User: The target is an HTH arsR-type domain-containing protein.

Target sequence: MSIKPVVTQNTTAMTPGSDEGTFPTGPVAGVQQLLVALADPVRLEMVRRLRNTGVPMACAQLYDGINKSTATHHFKTLREAGITERLVIDGQTHQRLRADEVDAAVPGLLDSIVDSANREATARVGS

Starting nanobody: EVQLVESGGGLVQAGGSLRLFCAASGFTFSDFSTAWLRQAPGKRREWVALILPSGGTLYADSVKDRFTISRDNAKNTVSLQMNSLKPEDTAIYFCARIDEHPDMLWGQGTQVTVSS

Here is the predicted structure of the unmutated complex.
């Protein structure tokens, strides 16, 4: 069963005065913009972690060795491509991979890219 | 040894309720995010509910207002209360701990079958 929202309209009712909730992302971009968004090693790693876990993740769980403002730029690039959407839980920003939407737009892309990225990550640890 | 064990699955009529439990050994749930995920036959595994170390929760749209994730710190368990069950909720339900890198620690899964 997919986790796609039915039409979304009763899903984001949050506590008044809070910035909690789901922040909708536009449609998945065309293939060129998707490839550009995924061509960066930081953004590829972010997507790899999101695909491997299959759950929304706190932003800090998606990068290492860069500062927060750099990471924020990368998250924005992924969101503008329609690859991820932003969520806020207890004032903490999370990202969710829009896996079903990307798979519908470009079948096989995420699996091919992530499988390759996983093999590269395993080779670096094993050596 | 670090492990998770799910329990509470079973057969239930549509409209019924079940409560699933996840027990941890070797770590403290309140230190990690914990998720429930499910996988129906022939389908991709999907996230159902998430609870943060802070206690904040998030649900997939398909289960919102029907399912409740909670954590009992004294018993070191996480649970999923499932109400108003539908046949499309039929799946193997997995508990998972999420760490910083992130690695997932999975349980064995517990079957939930909702008959019409």
């Amino acid at each position: 069963m997919s986790i796609k929202p039915v039409v979304t309209q009763n899903t984001t009712a949050m506590t008044p005065g809070s910035d909690e909730g789901t922040f909708p992302t536009g449609p998945v971009a065309g293939v060129q913009q998707l490839l550009v968004a995924l061509a960066d090693p930081v953004r590829l790693e972010m997507v790899r972690r999101l695909r491997n876990t299959g759950v929304p993740m706190a932003c800090a769980q998606l990068y290492d060795g860069i500062n927060k403002s750099t990471a924020t730029h990368h998250f924005k690039t992924l969101r503008e491509a329609g690859i991820t959407e932003r969520l806020v839980i207890d004032g903490q920003t999370h990202q969710r991979l829009r896996a079903d939407e990307v798979d519908a737009a470009v079948p096989g892309l995420l699996d091919s890219i992530v499988d390759s990225a996983n093999r590269e990550a395993t080779a670096r640890v094993g050596s | 040894e670090v492990q998770l064990v799910e329990s509470g699955g079973g057969l239930v009529q549509a409209g019924g309720s079940l409560r699933l439990f996840c027990a941890a050994s070797g770590f403290t749930f309140s230190d990690f995010s914990t998720a429930w995920l499910r996988q129906a036959p022939g389908k991709r595994r999907e996230w159902v509910a998430l609870i943060l170390p802070s206690g904040g929760t998030l649900y997939a749209d398909s289960v919102k207002d029907r399912f409740t994730i909670s954590r009992d710190n004294a018993k070191n368990t996480v649970s999923l209360q499932m109400n108003s069950l539908k046949p499309e909720d039929t799946a193997i339900y997995f508990c998972a701990r999420i760490d910083e890198h992130p690695d997932m620690l999975w349980g064995q899964g517990t079957q939930v079958t909702v008959s019409s």

Reply: All structures and binding effects here are predicted from modelled interfaces, not measured.

User: The first mutant has aspartate in place of Gly55, lysine in place of Leu58 and glutamate in place of Asp99. Leu58, in CDR2, rests against target Pro56 and Ile89; the others graze target Asp90 and Gln61, respectively. Does this compromise recognition?

Reply: Yes, predicted recognition suffers badly. No reliable pose emerges, so no single substitution can be blamed.

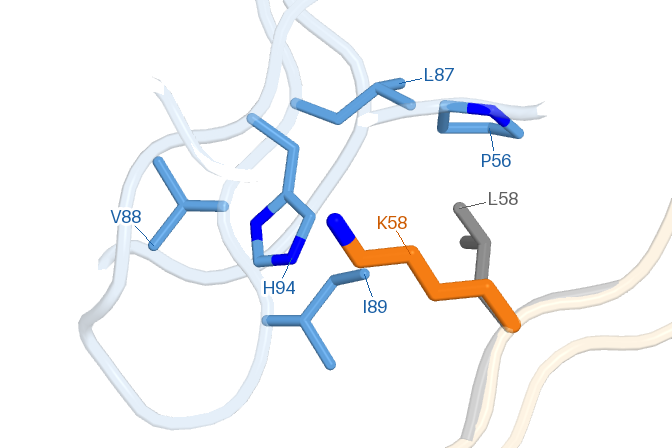
Lysine in place of Leu58, overlaid on the earlier pose near target Pro56 and Ile89 (old side chain gray, new orange, target blue). In every panel, a dashed line is a polar contact in that particular model; the text follows the consensus of the predictions, so the two can differ.

User: In CDR2, Leu52 touches target Ile89 and His94, and Gly56's backbone hydrogen-bonds to target Asp90. Would alanine in place of Leu52 plus aspartate in place of Gly56 disrupt binding?

Reply: Yes, modelled binding is severely disrupted, with no dependable pose. Lost hydrophobic contact or repulsion from target Asp90 could contribute.

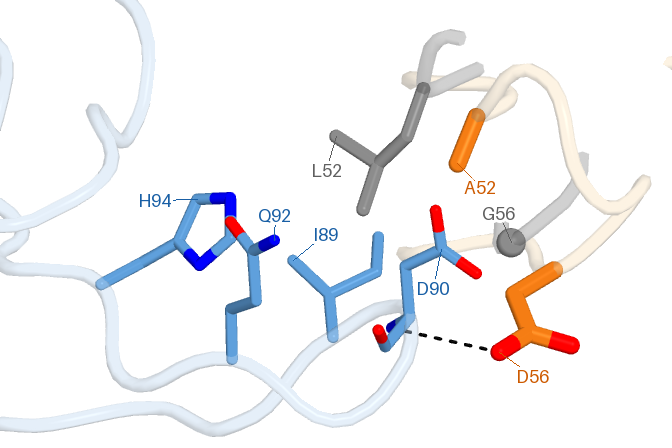
Alanine and aspartate in place of Leu52 and Gly56, near target Ile89, Asp90 and His94.

User: In CDR3, Pro102 touches target Arg49, Thr53 and Met57, while Asp103 has no steady partner. What does tyrosine in place of each do to affinity?

Reply: It raises predicted affinity, making this the baseline. The pose shifts: Tyr102 meets target Arg49 and Gln61, while Tyr103 touches target Asn52 and hydrogen-bonds to Arg48 and Asn118. Binder Ile98 also gains target Thr53 and Met57. Broader coverage probably helps, though neither tyrosine can be credited alone.

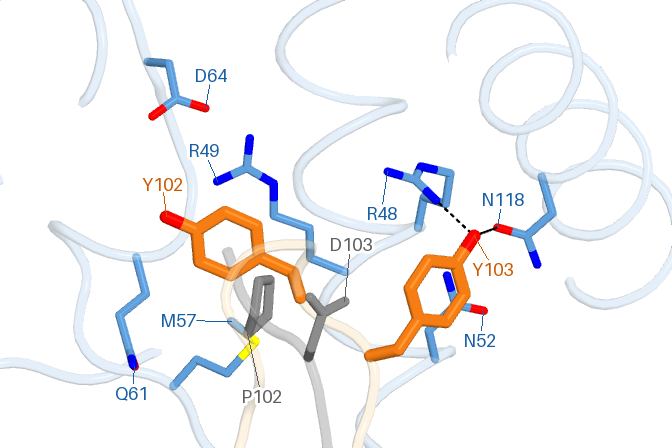
Tyrosines in place of Pro102 and Asp103, near target Arg48, Arg49, Asn52 and Asn118.

User: Ser54, in CDR2, hydrogen-bonds to target Asp90, and Leu58 still touches target Pro56 and Ile89. Would a mutant with glycine in place of Ser54 and arginine in place of Leu58 beat the baseline?

Reply: Probably not; it is predicted to fall far short. No trustworthy pose forms, though a charge may suit that hydrophobic patch poorly.

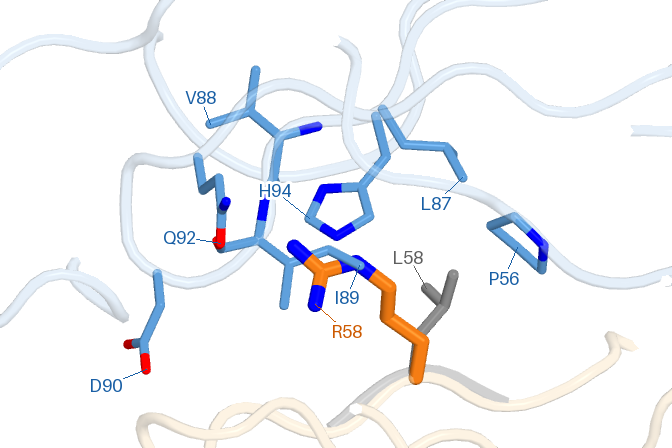
Arginine in place of Leu58, overlaid on the earlier pose near target Pro56 and Ile89.

User: Can a mutant with just phenylalanine in place of Ser54, target Asp90's partner, out-bind the baseline?

Reply: No, computed binding is far weaker. Phe54 finds no steady contact, and the pose moves. Binder Leu52 leaves target Ile89 and His94, and framework Arg44 loses its salt bridge to target Asp111. The ring may be hard to accommodate.

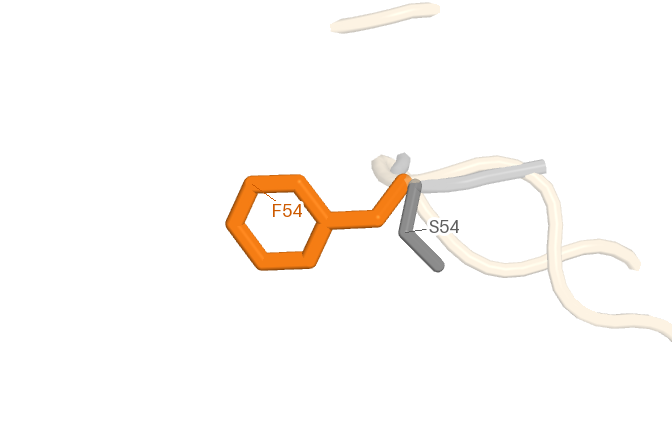
Phenylalanine in place of Ser54, with the earlier binder overlaid on the new pose.

User: Ile98 touches target Thr53, Val55 and Met57; Tyr103 engages target Arg48, Asn52 and Asn118. Does arginine in place of Ile98 with asparagine in place of Tyr103 compromise recognition?

Reply: Yes, severely, according to the prediction. In a shifted pose, Arg98 keeps only target Thr53, and Asn103 hydrogen-bonds to target Asn52. Lost hydrophobic packing is a plausible cause.

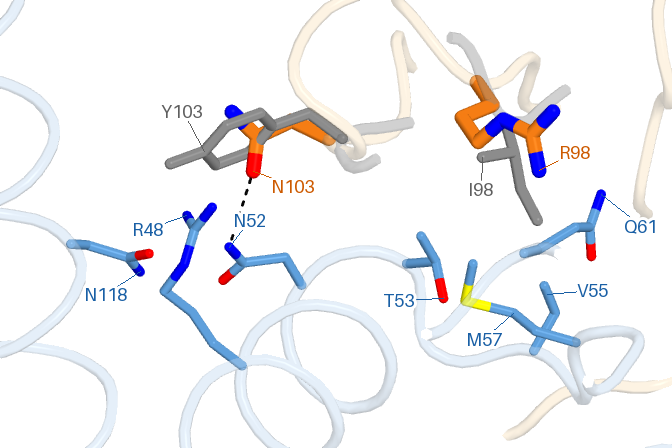
Arginine and asparagine in place of Ile98 and Tyr103, near target Asn52, Thr53 and Val55.

User: Met104, in CDR3, lies against target Thr53 and Val55. Would leucine in its place disrupt binding?

Reply: No, it enhances predicted binding and joins the baseline. Leu104 touches only target Thr53, so the contacts don't explain the gain.

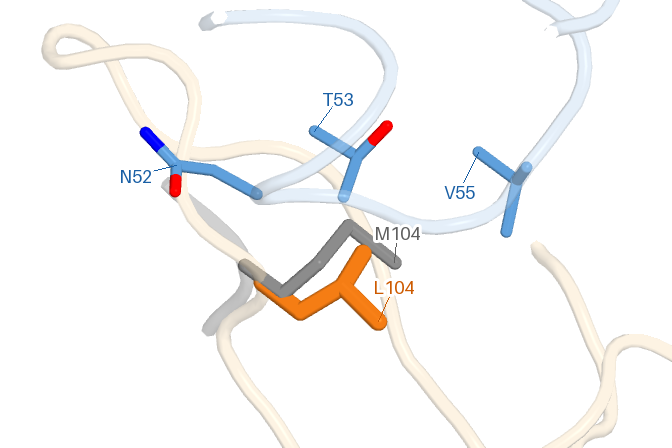
Leucine in place of Met104, near target Thr53 and Val55.

User: Next come isoleucine in place of Thr34, alanine in place of Leu58 and phenylalanine in place of Tyr102. Thr34, in CDR1, has no steady contact; Leu58 touches target Pro56, Leu87 and Ile89; Tyr102 touches target Arg49 and Gln61. What happens to affinity?

Reply: Computed affinity rises, and all three carry forward. Ile34 still lacks a partner, Ala58 keeps only target Ile89, and Phe102 retains both contacts. Binder Tyr103 gains a hydrogen bond to target Asn52. Which substitution helps is unclear.

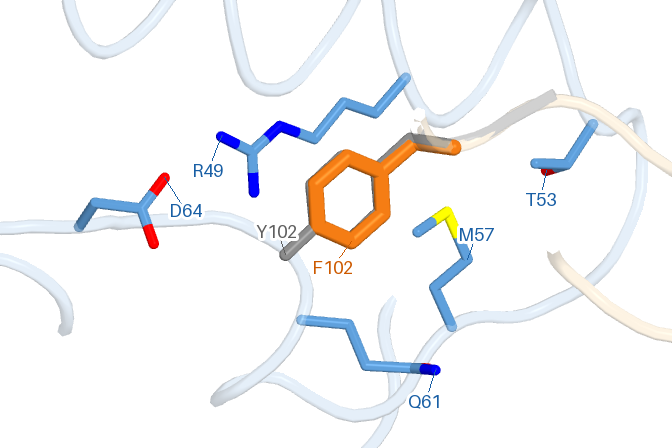
Phenylalanine in place of Tyr102, near target Arg49 and Gln61.

User: Leu52 touches target Ile89 and His94, Tyr103 hydrogen-bonds to target Asn52 and Asn118, and Leu104 touches target Thr53. Would isoleucine, phenylalanine and glutamate in their respective places beat the baseline?

Reply: Probably not; expected binding is far weaker. The pose shifts, and although Ile52 keeps its partners, Phe103 disengages and Glu104 only grazes target Thr53, which binder Ile98 loses. The CDR3 substitutions seem the likelier cause.

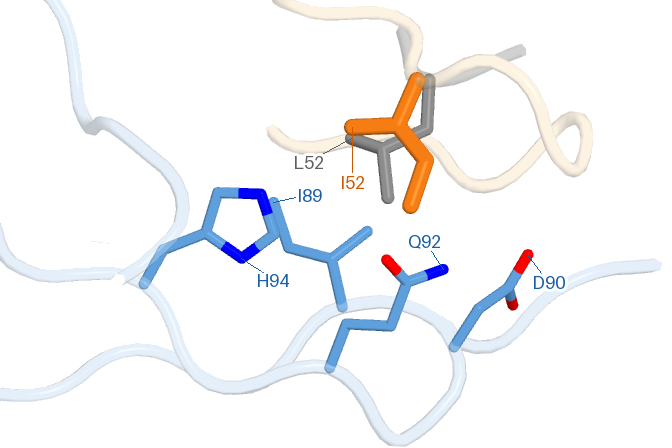
Isoleucine in place of Leu52, near target Ile89 and His94.

User: Ser54 still hydrogen-bonds to target Asp90. Can a mutant with lysine in its place out-bind the baseline?

Reply: No, the prediction is roughly a tie, so serine stays. Lys54 only brushes target Asp90, but binder Gly56 gains a backbone hydrogen bond to it, perhaps compensating.

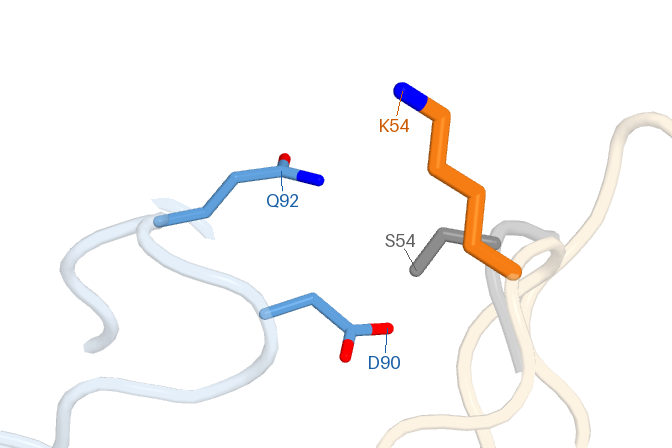
Lysine in place of Ser54, near target Asp90 and Gln92.

User: Phe102 rests on target Arg49 and Gln61. Does aspartate in its place compromise recognition?

Reply: Yes, modelled recognition weakens. Asp102 forms a salt bridge with target Arg48 and a backbone hydrogen bond to target Asn52, while binder Tyr103 loses its hydrogen bonds. Charge pairing apparently cannot replace the ring's packing.

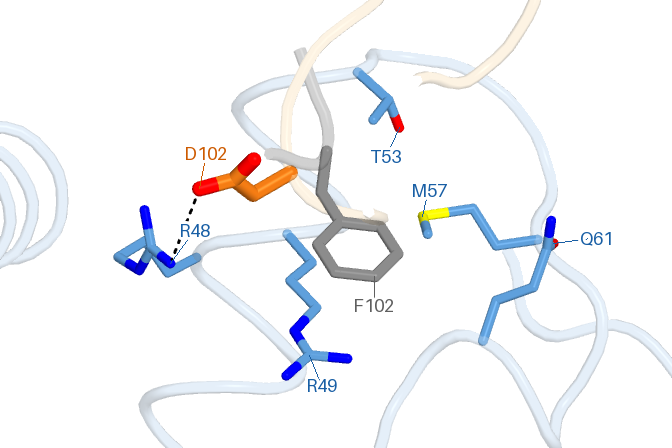
Aspartate in place of Phe102, near target Arg48, Arg49 and Gln61.

User: Would glutamine in place of Tyr103, which hydrogen-bonds to target Asn52 and Asn118, disrupt binding?

Reply: No, predicted binding looks undisturbed, though the baseline keeps tyrosine. Gln103 merely skims target Thr53, suggesting those bonds are dispensable.

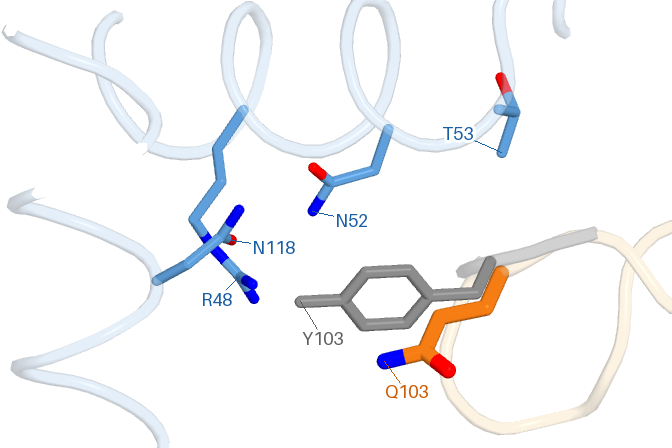
Glutamine in place of Tyr103, near target Asn52, Thr53 and Asn118.

User: Ala58 touches target Ile89, and Ile98 covers target Thr53, Val55 and Met57. What do tyrosine in place of Ala58 and proline in place of Ile98 do to affinity?

Reply: They sharply reduce predicted affinity. Tyr58 reaches target Leu87 and Ile89, but Pro98 retains only a faint contact with target Thr53. Losing isoleucine's packing may dominate.

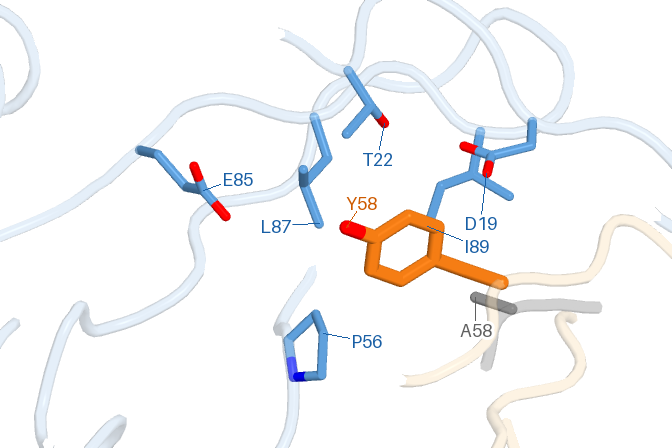
Tyrosine in place of Ala58, near target Leu87 and Ile89.

User: Ile98 has those same partners, and Phe102 touches target Arg49 and Gln61. Would tyrosine in place of Ile98 with glutamate in place of Phe102 beat the baseline?

Reply: Probably not; it is predicted to trail badly. Tyr98 touches target Val55, Met57 and Gln61 and hydrogen-bonds to Pro56's backbone. Glu102 touches target Arg49 and forms a salt bridge with Arg48, while binder Tyr103's hydrogen bonds vanish. Added bulk at 98 or the missing ring at 102 could be responsible.

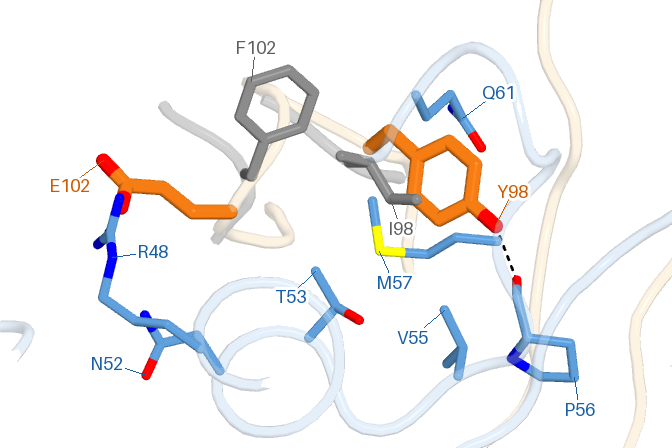
Tyrosine and glutamate in place of Ile98 and Phe102, near target Arg48, Val55 and Met57.

User: Leu52 sits against target Ile89 and His94. Can a mutant with phenylalanine in its place out-bind the baseline?

Reply: No, modelled binding falls far short. Phe52 keeps both partners and adds target Asp90, but framework Trp47 loses target Arg96, and Tyr103 its hydrogen bond to target Asn52. The ring may be too large here.

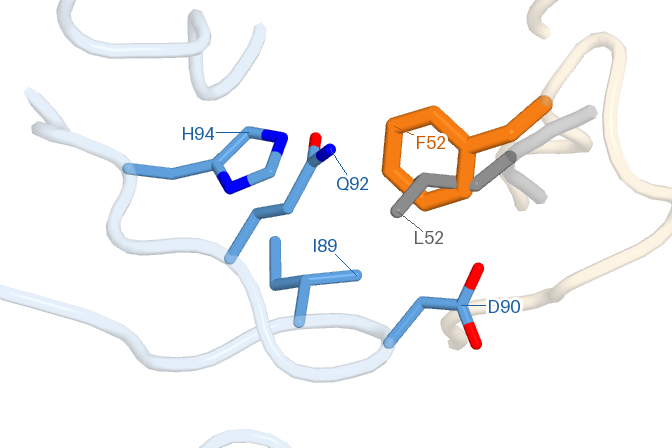
Phenylalanine in place of Leu52, near target Ile89, Asp90 and His94.

User: Does restoring tyrosine in place of Phe102, against target Arg49 and Gln61, compromise recognition?

Reply: No, predicted recognition is essentially unaffected, and phenylalanine stays. Tyr102 keeps both contacts and adds target Met57. The earlier triple substitution's gain therefore probably comes from Ile34, Ala58 or both.

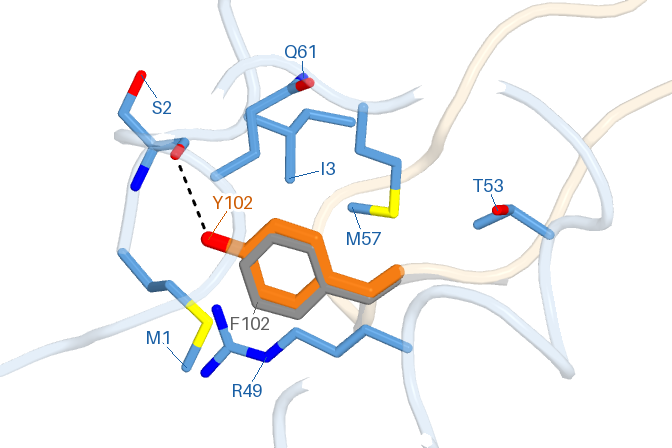
Tyrosine in place of Phe102, near target Arg49, Met57 and Gln61.

User: Would tryptophan in place of Phe102, on that same surface, disrupt binding?

Reply: No, computed binding is about level, so the baseline stands. Trp102 touches target Arg49, Met57 and Gln61, suggesting this site accepts various aromatic rings.

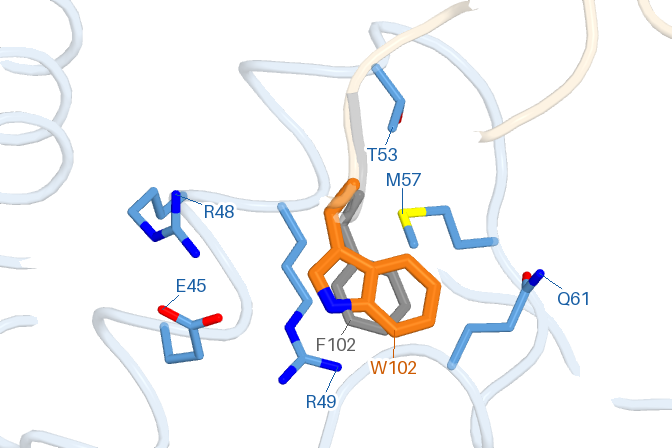
Tryptophan in place of Phe102, near target Arg49, Met57 and Gln61.

User: Ala35 in CDR1 grazes target Val55. In CDR2, Leu50 brushes target Pro56, Ile89 and His94, and Gly56 skims target Ile89 and Asp90. What do glycine, methionine and aspartate in their respective places do to affinity?

Reply: They greatly reduce expected affinity. Gly35 loses contact, Met50 rests on target Pro56 and Ile89, and binder Leu52 loses target His94. Asp56 hydrogen-bonds to target Asp90's backbone but brings like charges together, a plausible penalty.

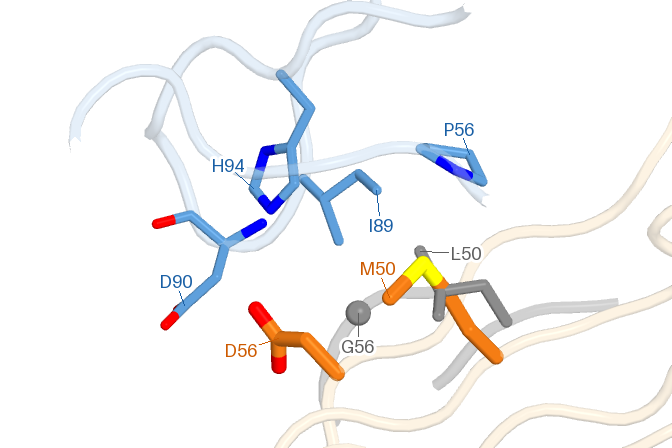
Methionine and aspartate in place of Leu50 and Gly56, near target Pro56, Ile89 and Asp90.

User: Which design is best overall?

Reply: The baseline carrying Ile34, Ala58, Phe102, Tyr103 and Leu104. Its interface is confidently modelled, and it is predicted to bind far better than the starting nanobody.

Final sequence: EVQLVESGGGLVQAGGSLRLFCAASGFTFSDFSIAWLRQAPGKRREWVALILPSGGTAYADSVKDRFTISRDNAKNTVSLQMNSLKPEDTAIYFCARIDEHFYLLWGQGTQVTVSS

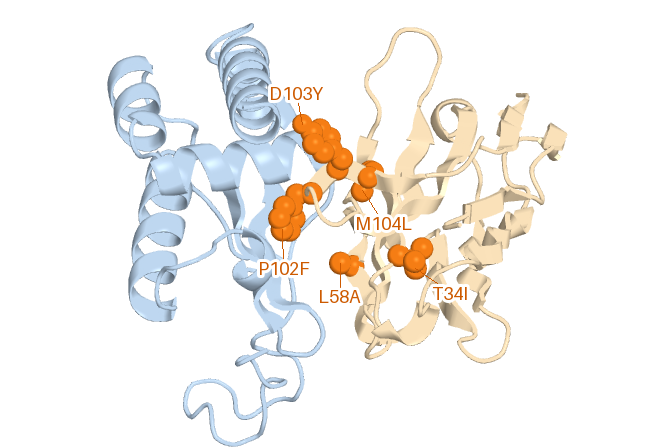
The final complex, with the target pale blue, the binder pale orange and substituted side chains as orange spheres.

User: What does this target want from a binder?

Reply: The predictions favor well-fitted hydrophobic packing. In CDR3, that means isoleucine at 98 over target Thr53, Val55 and Met57, an aromatic ring at 102 against target Arg49 and Gln61, and leucine at 104. Position 103 accepts tyrosine or glutamine.

In CDR2, they favor leucine at 52 against target Ile89 and His94, an aliphatic residue such as alanine at 58, and serine or lysine at 54 beside target Asp90. Framework Leu37 and Trp47, never varied, also cover target Val55.

They disfavor phenylalanine at 52 or 54 and aspartate at 102, despite its salt bridge. Less certainly, because the evidence comes from combined substitutions, they argue against replacing Ile98, placing acids at 56 or 104, and placing positive charges at 58.